# Designing an antibody Fv against a DUF2508 family protein

The target is a DUF2508 family protein, or possibly one domain of it: MKELKETIADMTSTDYRRRMAAEYNQLKIRVEKLENMLDDLDAGTLPFTPRCPRSLLYCQYRAMLKYLNALELRAAVEGIML

The starting design is this antibody Fv: VH: EVQLQESGTELVKPGASVKISCKASGYNFTFYFNHWVKQRPEQGLEWIGYIANEIDIIKYNEKFKVKATLTADQSSSTAYMQLNSLTSEDSAVYFCKRSRSPYSPRQYWGQGTTLTVSS VL: DIELTQSPSSLSASLGGKVTITCKASQDISDYLGWYQHKPGKGPRLLIHYADKLVPGIPSRFRGSGSGRDYSFSISNLEGGDIATYYCLQFYKGFTFGGGTKLEIK

Every structure and every effect on binding here is computed, not measured. Binder residues are marked HC (heavy chain) or LC (light chain) and numbered sequentially along each chain; unmarked residues belong to the target.

## The HC loops and the target's helices

Does the variant with HC I57L and HC S101T retain less affinity than the starting design? Yes, far less, by prediction. In the starting design, HC I57 in CDR-H2 rests against N69, and HC S101 in CDR-H3 hydrogen-bonds to E35. The variant has no reliable bound structure. Threonine keeps the hydroxyl but adds a methyl group, so crowding is possible, though either mutation could be responsible.

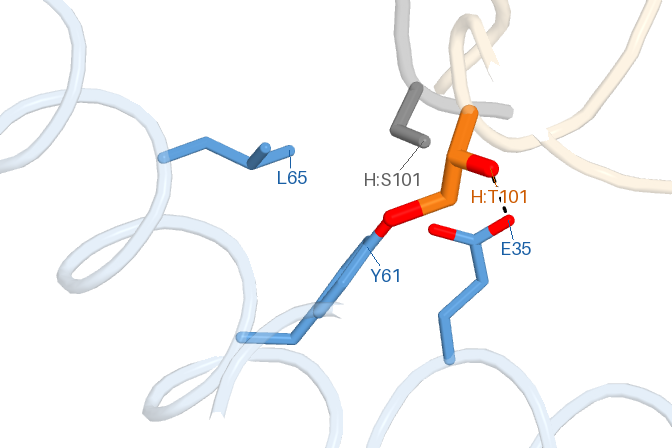
HC S101T near E35, Y61 and L65, with the old side chain in gray, the new one in orange and target residues in blue. Only one of the repeated predictions is pictured each time, with dashes for its possible hydrogen bonds; only those that persist from model to model count as bonds in the text.

How would binding shift if the binder took on HC I55Q and HC P105K? It would probably stay about the same. Glutamine gives up the isoleucine's packing against R62 and K66. The lysine hydrogen-bonds to N36, whereas proline only grazed E35, and HC D56 gains a salt bridge with K66. Gains and losses may cancel, and the starting design remains the running best.

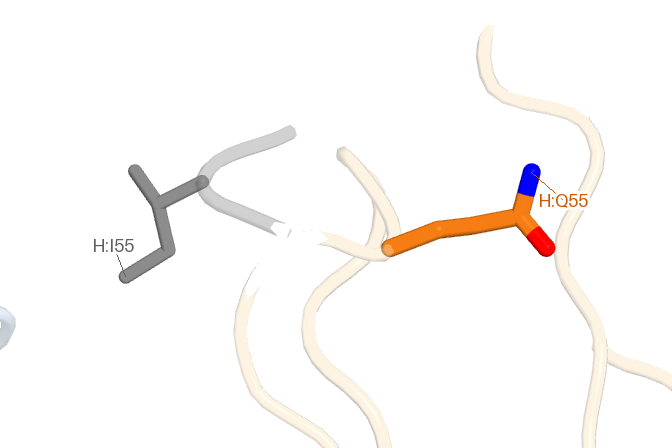
HC I55Q, with the old binder laid onto the new pose and no target residue close enough to draw.

Is the combination of HC E54D, HC S101V, HC R106K and LC D31N deleterious? Yes, severely so in the prediction. HC E54 has no stable contact to lose, but HC R106 lies against D39 and LC D31 hydrogen-bonds to the M1 backbone. Valine also removes the hydroxyl that HC S101 offers E35. The variant cannot be placed with confidence, and no single mutation can be blamed.

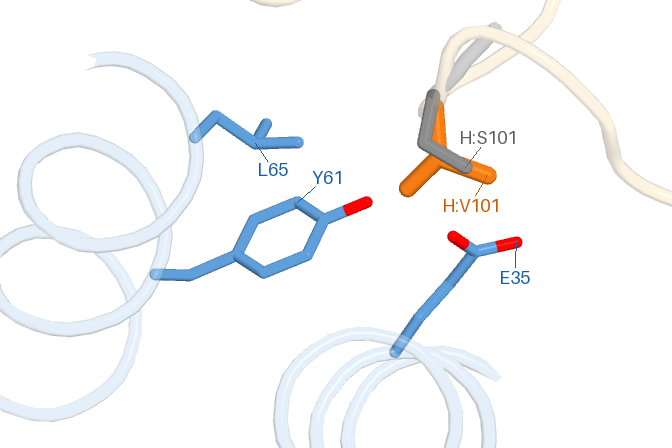
HC S101V near E35, Y61 and L65, with the variant laid onto the earlier design's pose.

## CDR-H3 and the surrounding loops

Does the variant with HC R106Q and LC Y92L gain or lose affinity? Neither; predicted affinity is roughly conserved. Glutamine only brushes D39, where arginine packed. Leucine drops the tyrosine's packing and backbone hydrogen bond with L82 and just reaches K28. Those contacts seem dispensable in this design, but the variant is not kept.

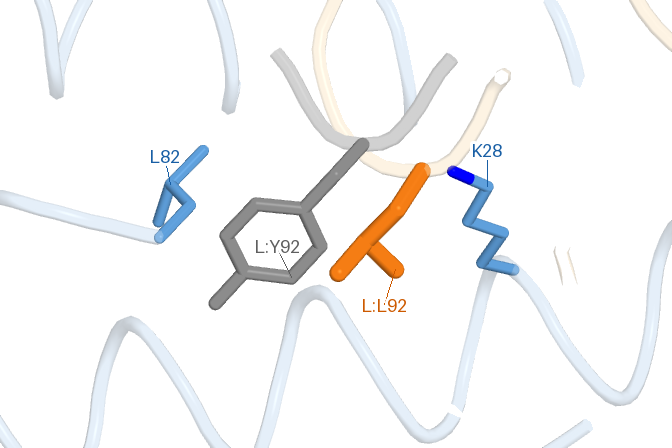
LC Y92L beside the target's K28 and L82.

Does the variant with HC I57G and HC R100G retain less affinity than the running best? Yes, it is expected to retain much less. HC R100 forms salt bridges with D39 and D42, hydrogen-bonds to Y58 and lies against Y58 and Y61. Glycine removes that side chain, as well as the one HC I57 sets against N69, and may loosen both loops. No dependable pose emerges.

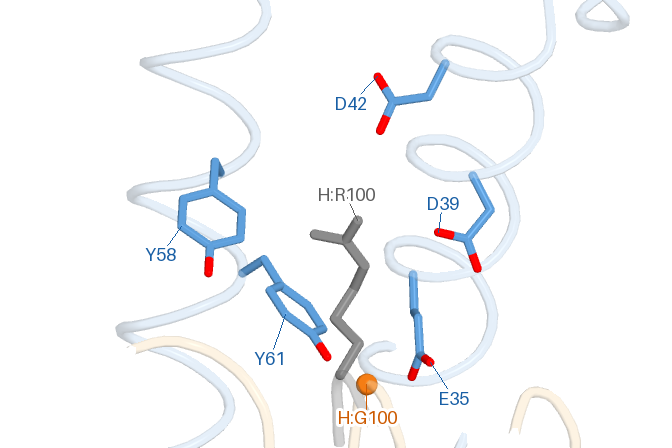
HC R100G among E35, D39, D42, Y58 and Y61.

How would binding shift with HC Y50I, HC I55H, HC Y103I and LC S30V? It would likely weaken sharply. HC Y103 packs against K28 and hydrogen-bonds to E72, a bond isoleucine cannot make. HC I55 covers R62 and K66, while HC Y50 and LC S30 touch the target only lightly. Losing the ring at HC 103 is a plausible cause, but the variant's placement is too uncertain to tell.

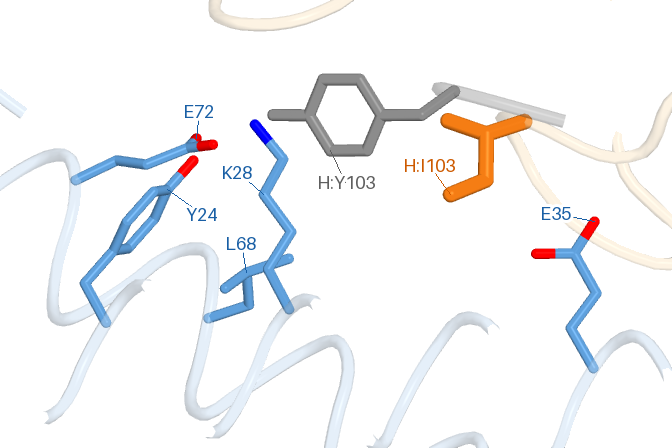
HC Y103I among Y24, K28, E35, L68 and E72.

Is it deleterious to combine HC F31M, HC R100Q, LC Y50L and LC Y92R? Yes, predicted binding falls. Besides the arginine's charge, the variant loses the rings of HC F31 against Y61 and L65, LC Y50 against M1 and E32, and LC Y92 against L82. With no trustworthy pose to inspect, the cost cannot be divided among them.

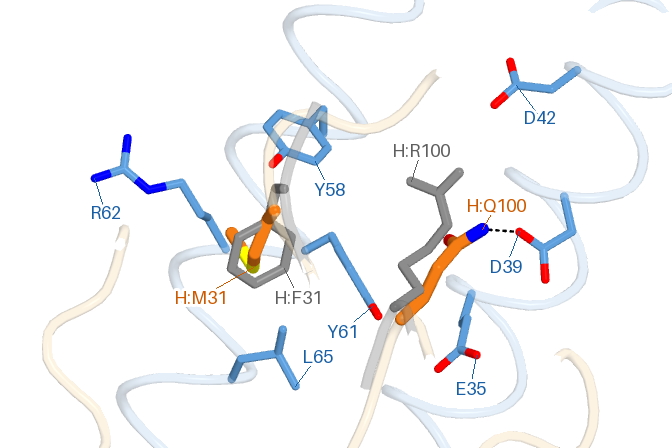
HC R100Q and HC F31M with E35, D39, D42, Y58, Y61, R62 and L65.

## The loop over E35, Y61 and L65

Does the HC S101G variant gain or lose affinity? It gains predicted affinity and becomes the running best. Glycine surrenders the serine's hydrogen bond and only skims E35 and Y61, but HC S104 now bonds to E35 through its backbone and also to D39. Meanwhile, HC Y103 lets go of E72, and LC Y50 of E32. Glycine's small size and flexibility may let the loop settle more favorably around E35.

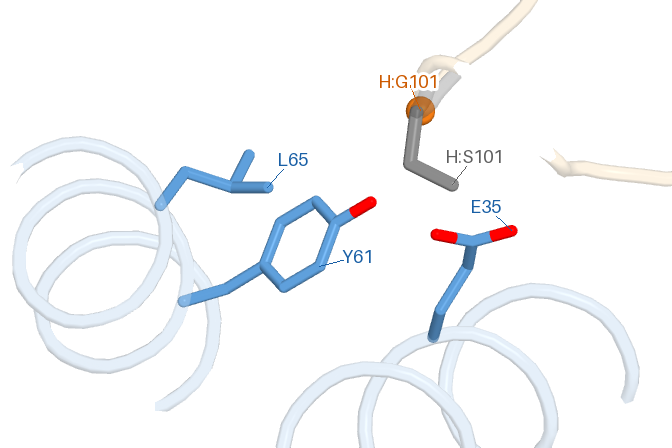
HC S101G near E35, Y61 and L65.

Does the HC G101R variant retain less affinity than the running best? Yes, far less is predicted. Arginine might seem a natural partner for E35, which the glycine hardly touches, yet no convincing complex forms in the model. Together with the threonine and valine variants, this suggests that the position has little room, whatever charge is on offer.

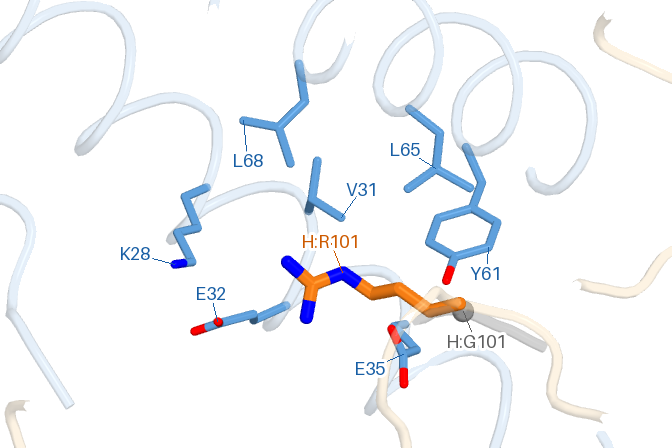
HC G101R with K28, V31, E32, E35, Y61, L65 and L68.

How would binding shift if the binder took on HC F33Y and HC P102L? It would probably strengthen, and both mutations are carried forward. The old residues both packed against L65. The tyrosine now touches Y61 and L65 only lightly, while the leucine makes a backbone hydrogen bond to E35. Proline has no backbone NH to donate, so replacing it may help, although neither mutation is tested alone. HC K59 also gains a hydrogen bond to N69, and LC Y50 regains one to E32.

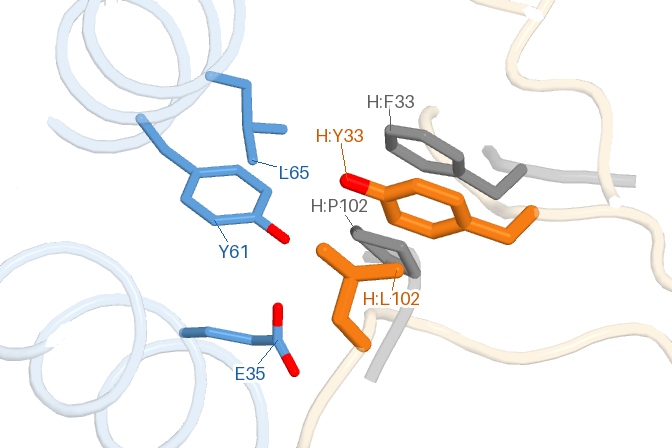
HC P102L and HC F33Y near E35, Y61 and L65.

## The charged residues from K28 to R62

Is HC E54D deleterious to binding? Yes, according to the model. In the running best, this CDR-H2 glutamate both packs against R62 and forms a salt bridge with it. Aspartate keeps the bridge but loses the packing, and HC F31 comes away from Y61 and L65. In this setting, the shorter side chain may preserve the charge pair at the expense of the surrounding fit.

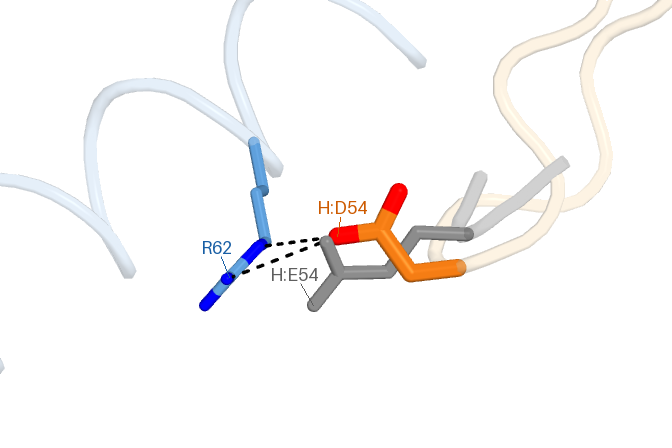
HC E54D beside the target's R62.

Does the HC R100N variant gain or lose affinity? It loses a great deal of predicted affinity. Arginine bridges to D39 and D42 and hydrogen-bonds to Y58, although it also sits near the like-charged R54. Short, neutral asparagine cannot form those salt bridges, and the variant has no credible pose. The mutation alone is costly, but that does not establish whether charge, size or loop shape is the reason.

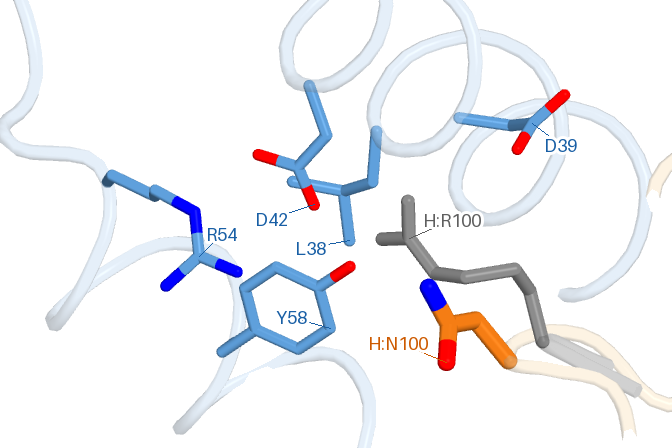
HC R100N near L38, D39, D42, R54 and Y58, with the variant laid onto the earlier design's pose.

Does the variant with HC L102Y and HC Y103G retain less affinity than the running best? Yes, it is modelled to retain less. Tyrosine at HC 102 keeps the backbone bond to E35. Glycine at HC 103 loses its own backbone bond to E35, along with the ring's packing across K28, E32 and E35. The missing ring is the likelier culprit, and a new salt bridge from HC R106 to D40 does not make up the difference.

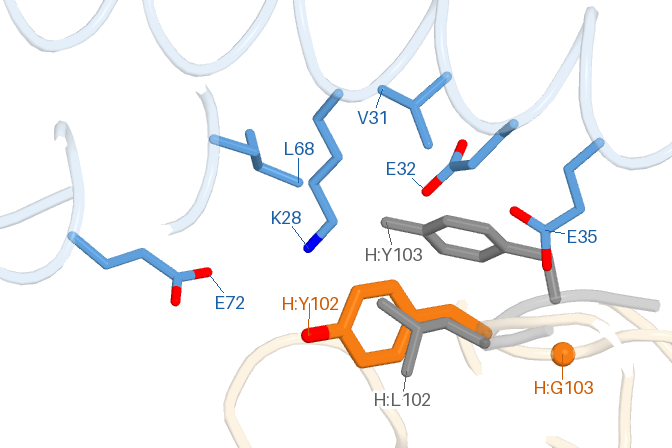
HC Y103G and HC L102Y with K28, V31, E32, E35, L68 and E72.

How would binding shift with HC G101A and LC Y50F? It would likely weaken greatly. Alanine presses against E35, while HC S104 loses its backbone bond to that residue and HC Y103 stops packing on it. In CDR-L2, phenylalanine still meets M1 but lacks the hydroxyl for tyrosine's bonds to E32 and N36. Either the added methyl group or the missing hydroxyl could account for the drop.

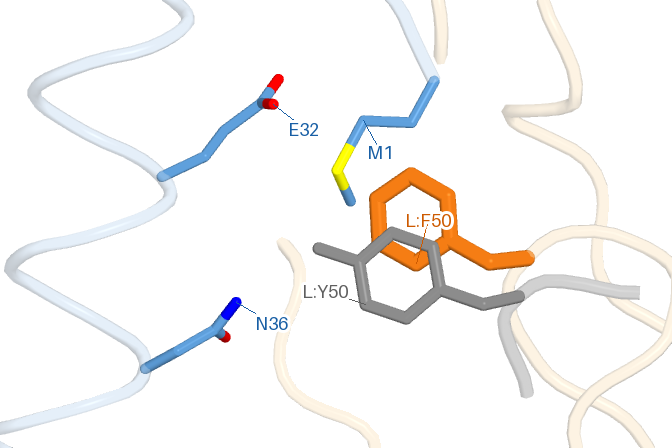
LC Y50F near M1, E32 and N36.

Is the pairing of HC R100L and HC Y103F deleterious? No; it is predicted to be advantageous and becomes the running best. Leucine abandons the salt bridges to D39 and D42 and makes no lasting target contact, though the like-charge encounter with R54 also disappears. Phenylalanine keeps the backbone bond to E35 and packs against K28, E32 and now the nonpolar V31. HC L102 adds a backbone bond to Y61 and packing on L65.

The arginine's charge is therefore not essential here. The contacts do not explain why this variant fares better than those with glycine, glutamine or asparagine at HC 100, and HC Y103F may contribute.

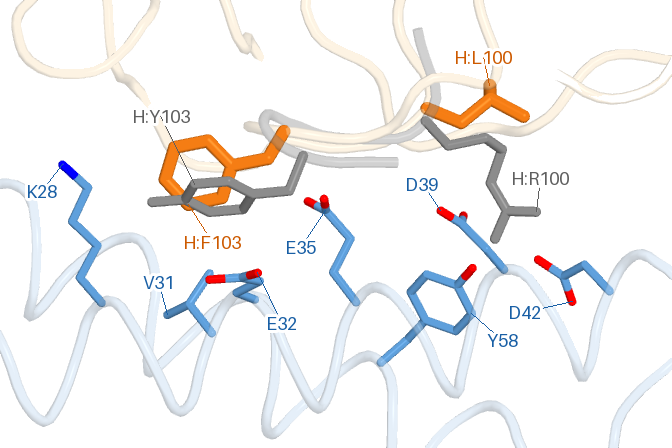
HC Y103F and HC R100L with K28, V31, E32, E35, D39, D42 and Y58.

## The LC loops and the target's termini

Does the LC K93I variant gain or lose affinity? It loses affinity in the prediction. This CDR-L3 lysine scarcely reaches M81, whereas isoleucine packs against L82, and LC Q27 and LC Y92 gain hydrogen bonds to the L82 backbone and N25. Across the interface, however, HC L102 loses its hold on Y61 and L65, and HC E54 its packing on R62. A better local fit may be pulling the HC out of place.

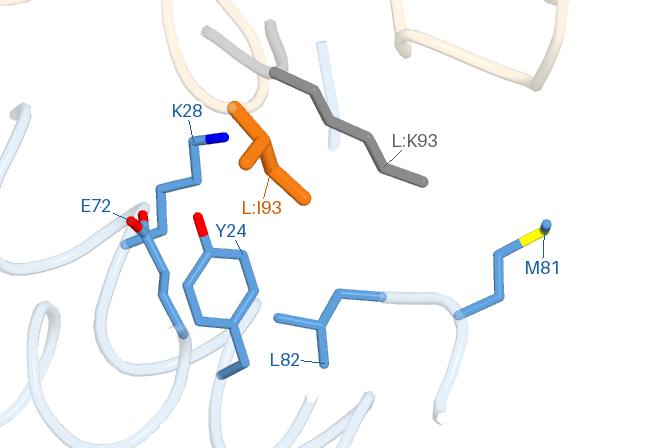
LC K93I with Y24, K28, E72, M81 and L82.

Does the variant with HC E54D, HC F103Y, LC Y32D and LC K93I retain less affinity than the running best? No, it is predicted to hold far more, and all four mutations are kept. In CDR-L1, LC Y32 packed against K28 and hydrogen-bonded to E32. Aspartate instead forms a salt bridge with K28 and bonds to the M1 backbone, despite lying near the like-charged E32. LC I93 packs against Y24 and L82, and the restored HC Y103 contacts K28, V31 and L68. HC D54 rests on R62 without the salt bridge, and HC F31 leaves Y61 and L65.

HC E54D and LC K93I each lowered predicted binding alone, so their effects seem to depend on context. The K28 salt bridge is an appealing explanation, but LC Y32D is never isolated.

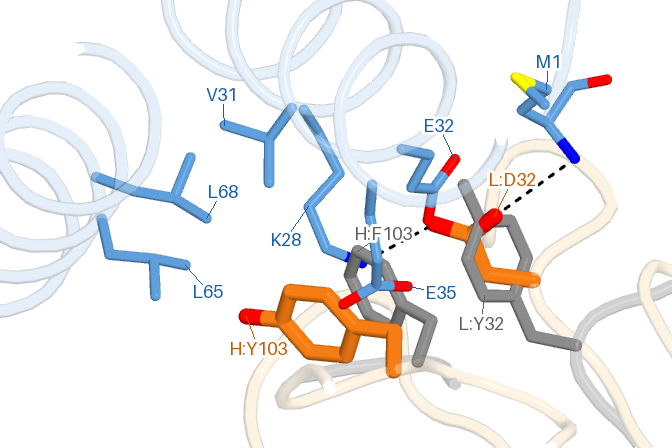
HC F103Y and LC Y32D with M1, K28, V31, E32, E35, L65 and L68.

## What this target wants from a binder

That last variant is the overall best, with a confidently modelled interface and far better predicted binding than the start. It carries HC F33Y, HC E54D, HC R100L, HC S101G, HC P102L, LC Y32D and LC K93I.

Its sequence is: VH: EVQLQESGTELVKPGASVKISCKASGYNFTFYYNHWVKQRPEQGLEWIGYIANDIDIIKYNEKFKVKATLTADQSSSTAYMQLNSLTSEDSAVYFCKRSLGLYSPRQYWGQGTTLTVSS VL: DIELTQSPSSLSASLGGKVTITCKASQDISDDLGWYQHKPGKGPRLLIHYADKLVPGIPSRFRGSGSGRDYSFSISNLEGGDIATYYCLQFYIGFTFGGGTKLEIK

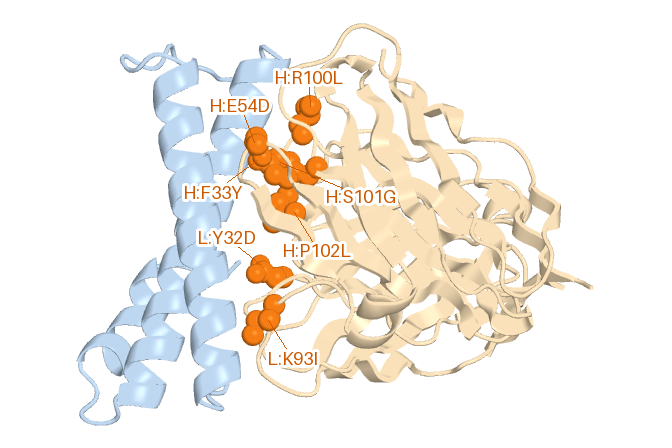
The final complex, with the target in pale blue, the binder in pale orange and side chains that differ from the start as orange spheres.

The predictions favor a CDR-H3 whose backbone hydrogen-bonds to E35 from HC 102 through HC 104. That arrangement goes with glycine at HC 101, leucine in place of proline at HC 102, and an aromatic ring at HC 103 against K28 and V31. Nearby, HC Y33, HC I55 and HC L102 supply nonpolar surface for L65, while HC K59 pairs with E72 and HC R106 with D40.

On the LC, the favored combination sets an aspartate at LC 32 against K28, tyrosines at LC 50 against M1 and E32 and at LC 92 against Y24, N25 and K28, and an isoleucine at LC 93 against Y24 and L82.

The predictions argue against enlarging HC 101, removing the ring at HC 103, or putting asparagine at HC 100, where glycine and glutamine also appear only in poorer variants. They also caution against using HC E54D or LC K93I alone, since each improves on the running best only as part of a combination.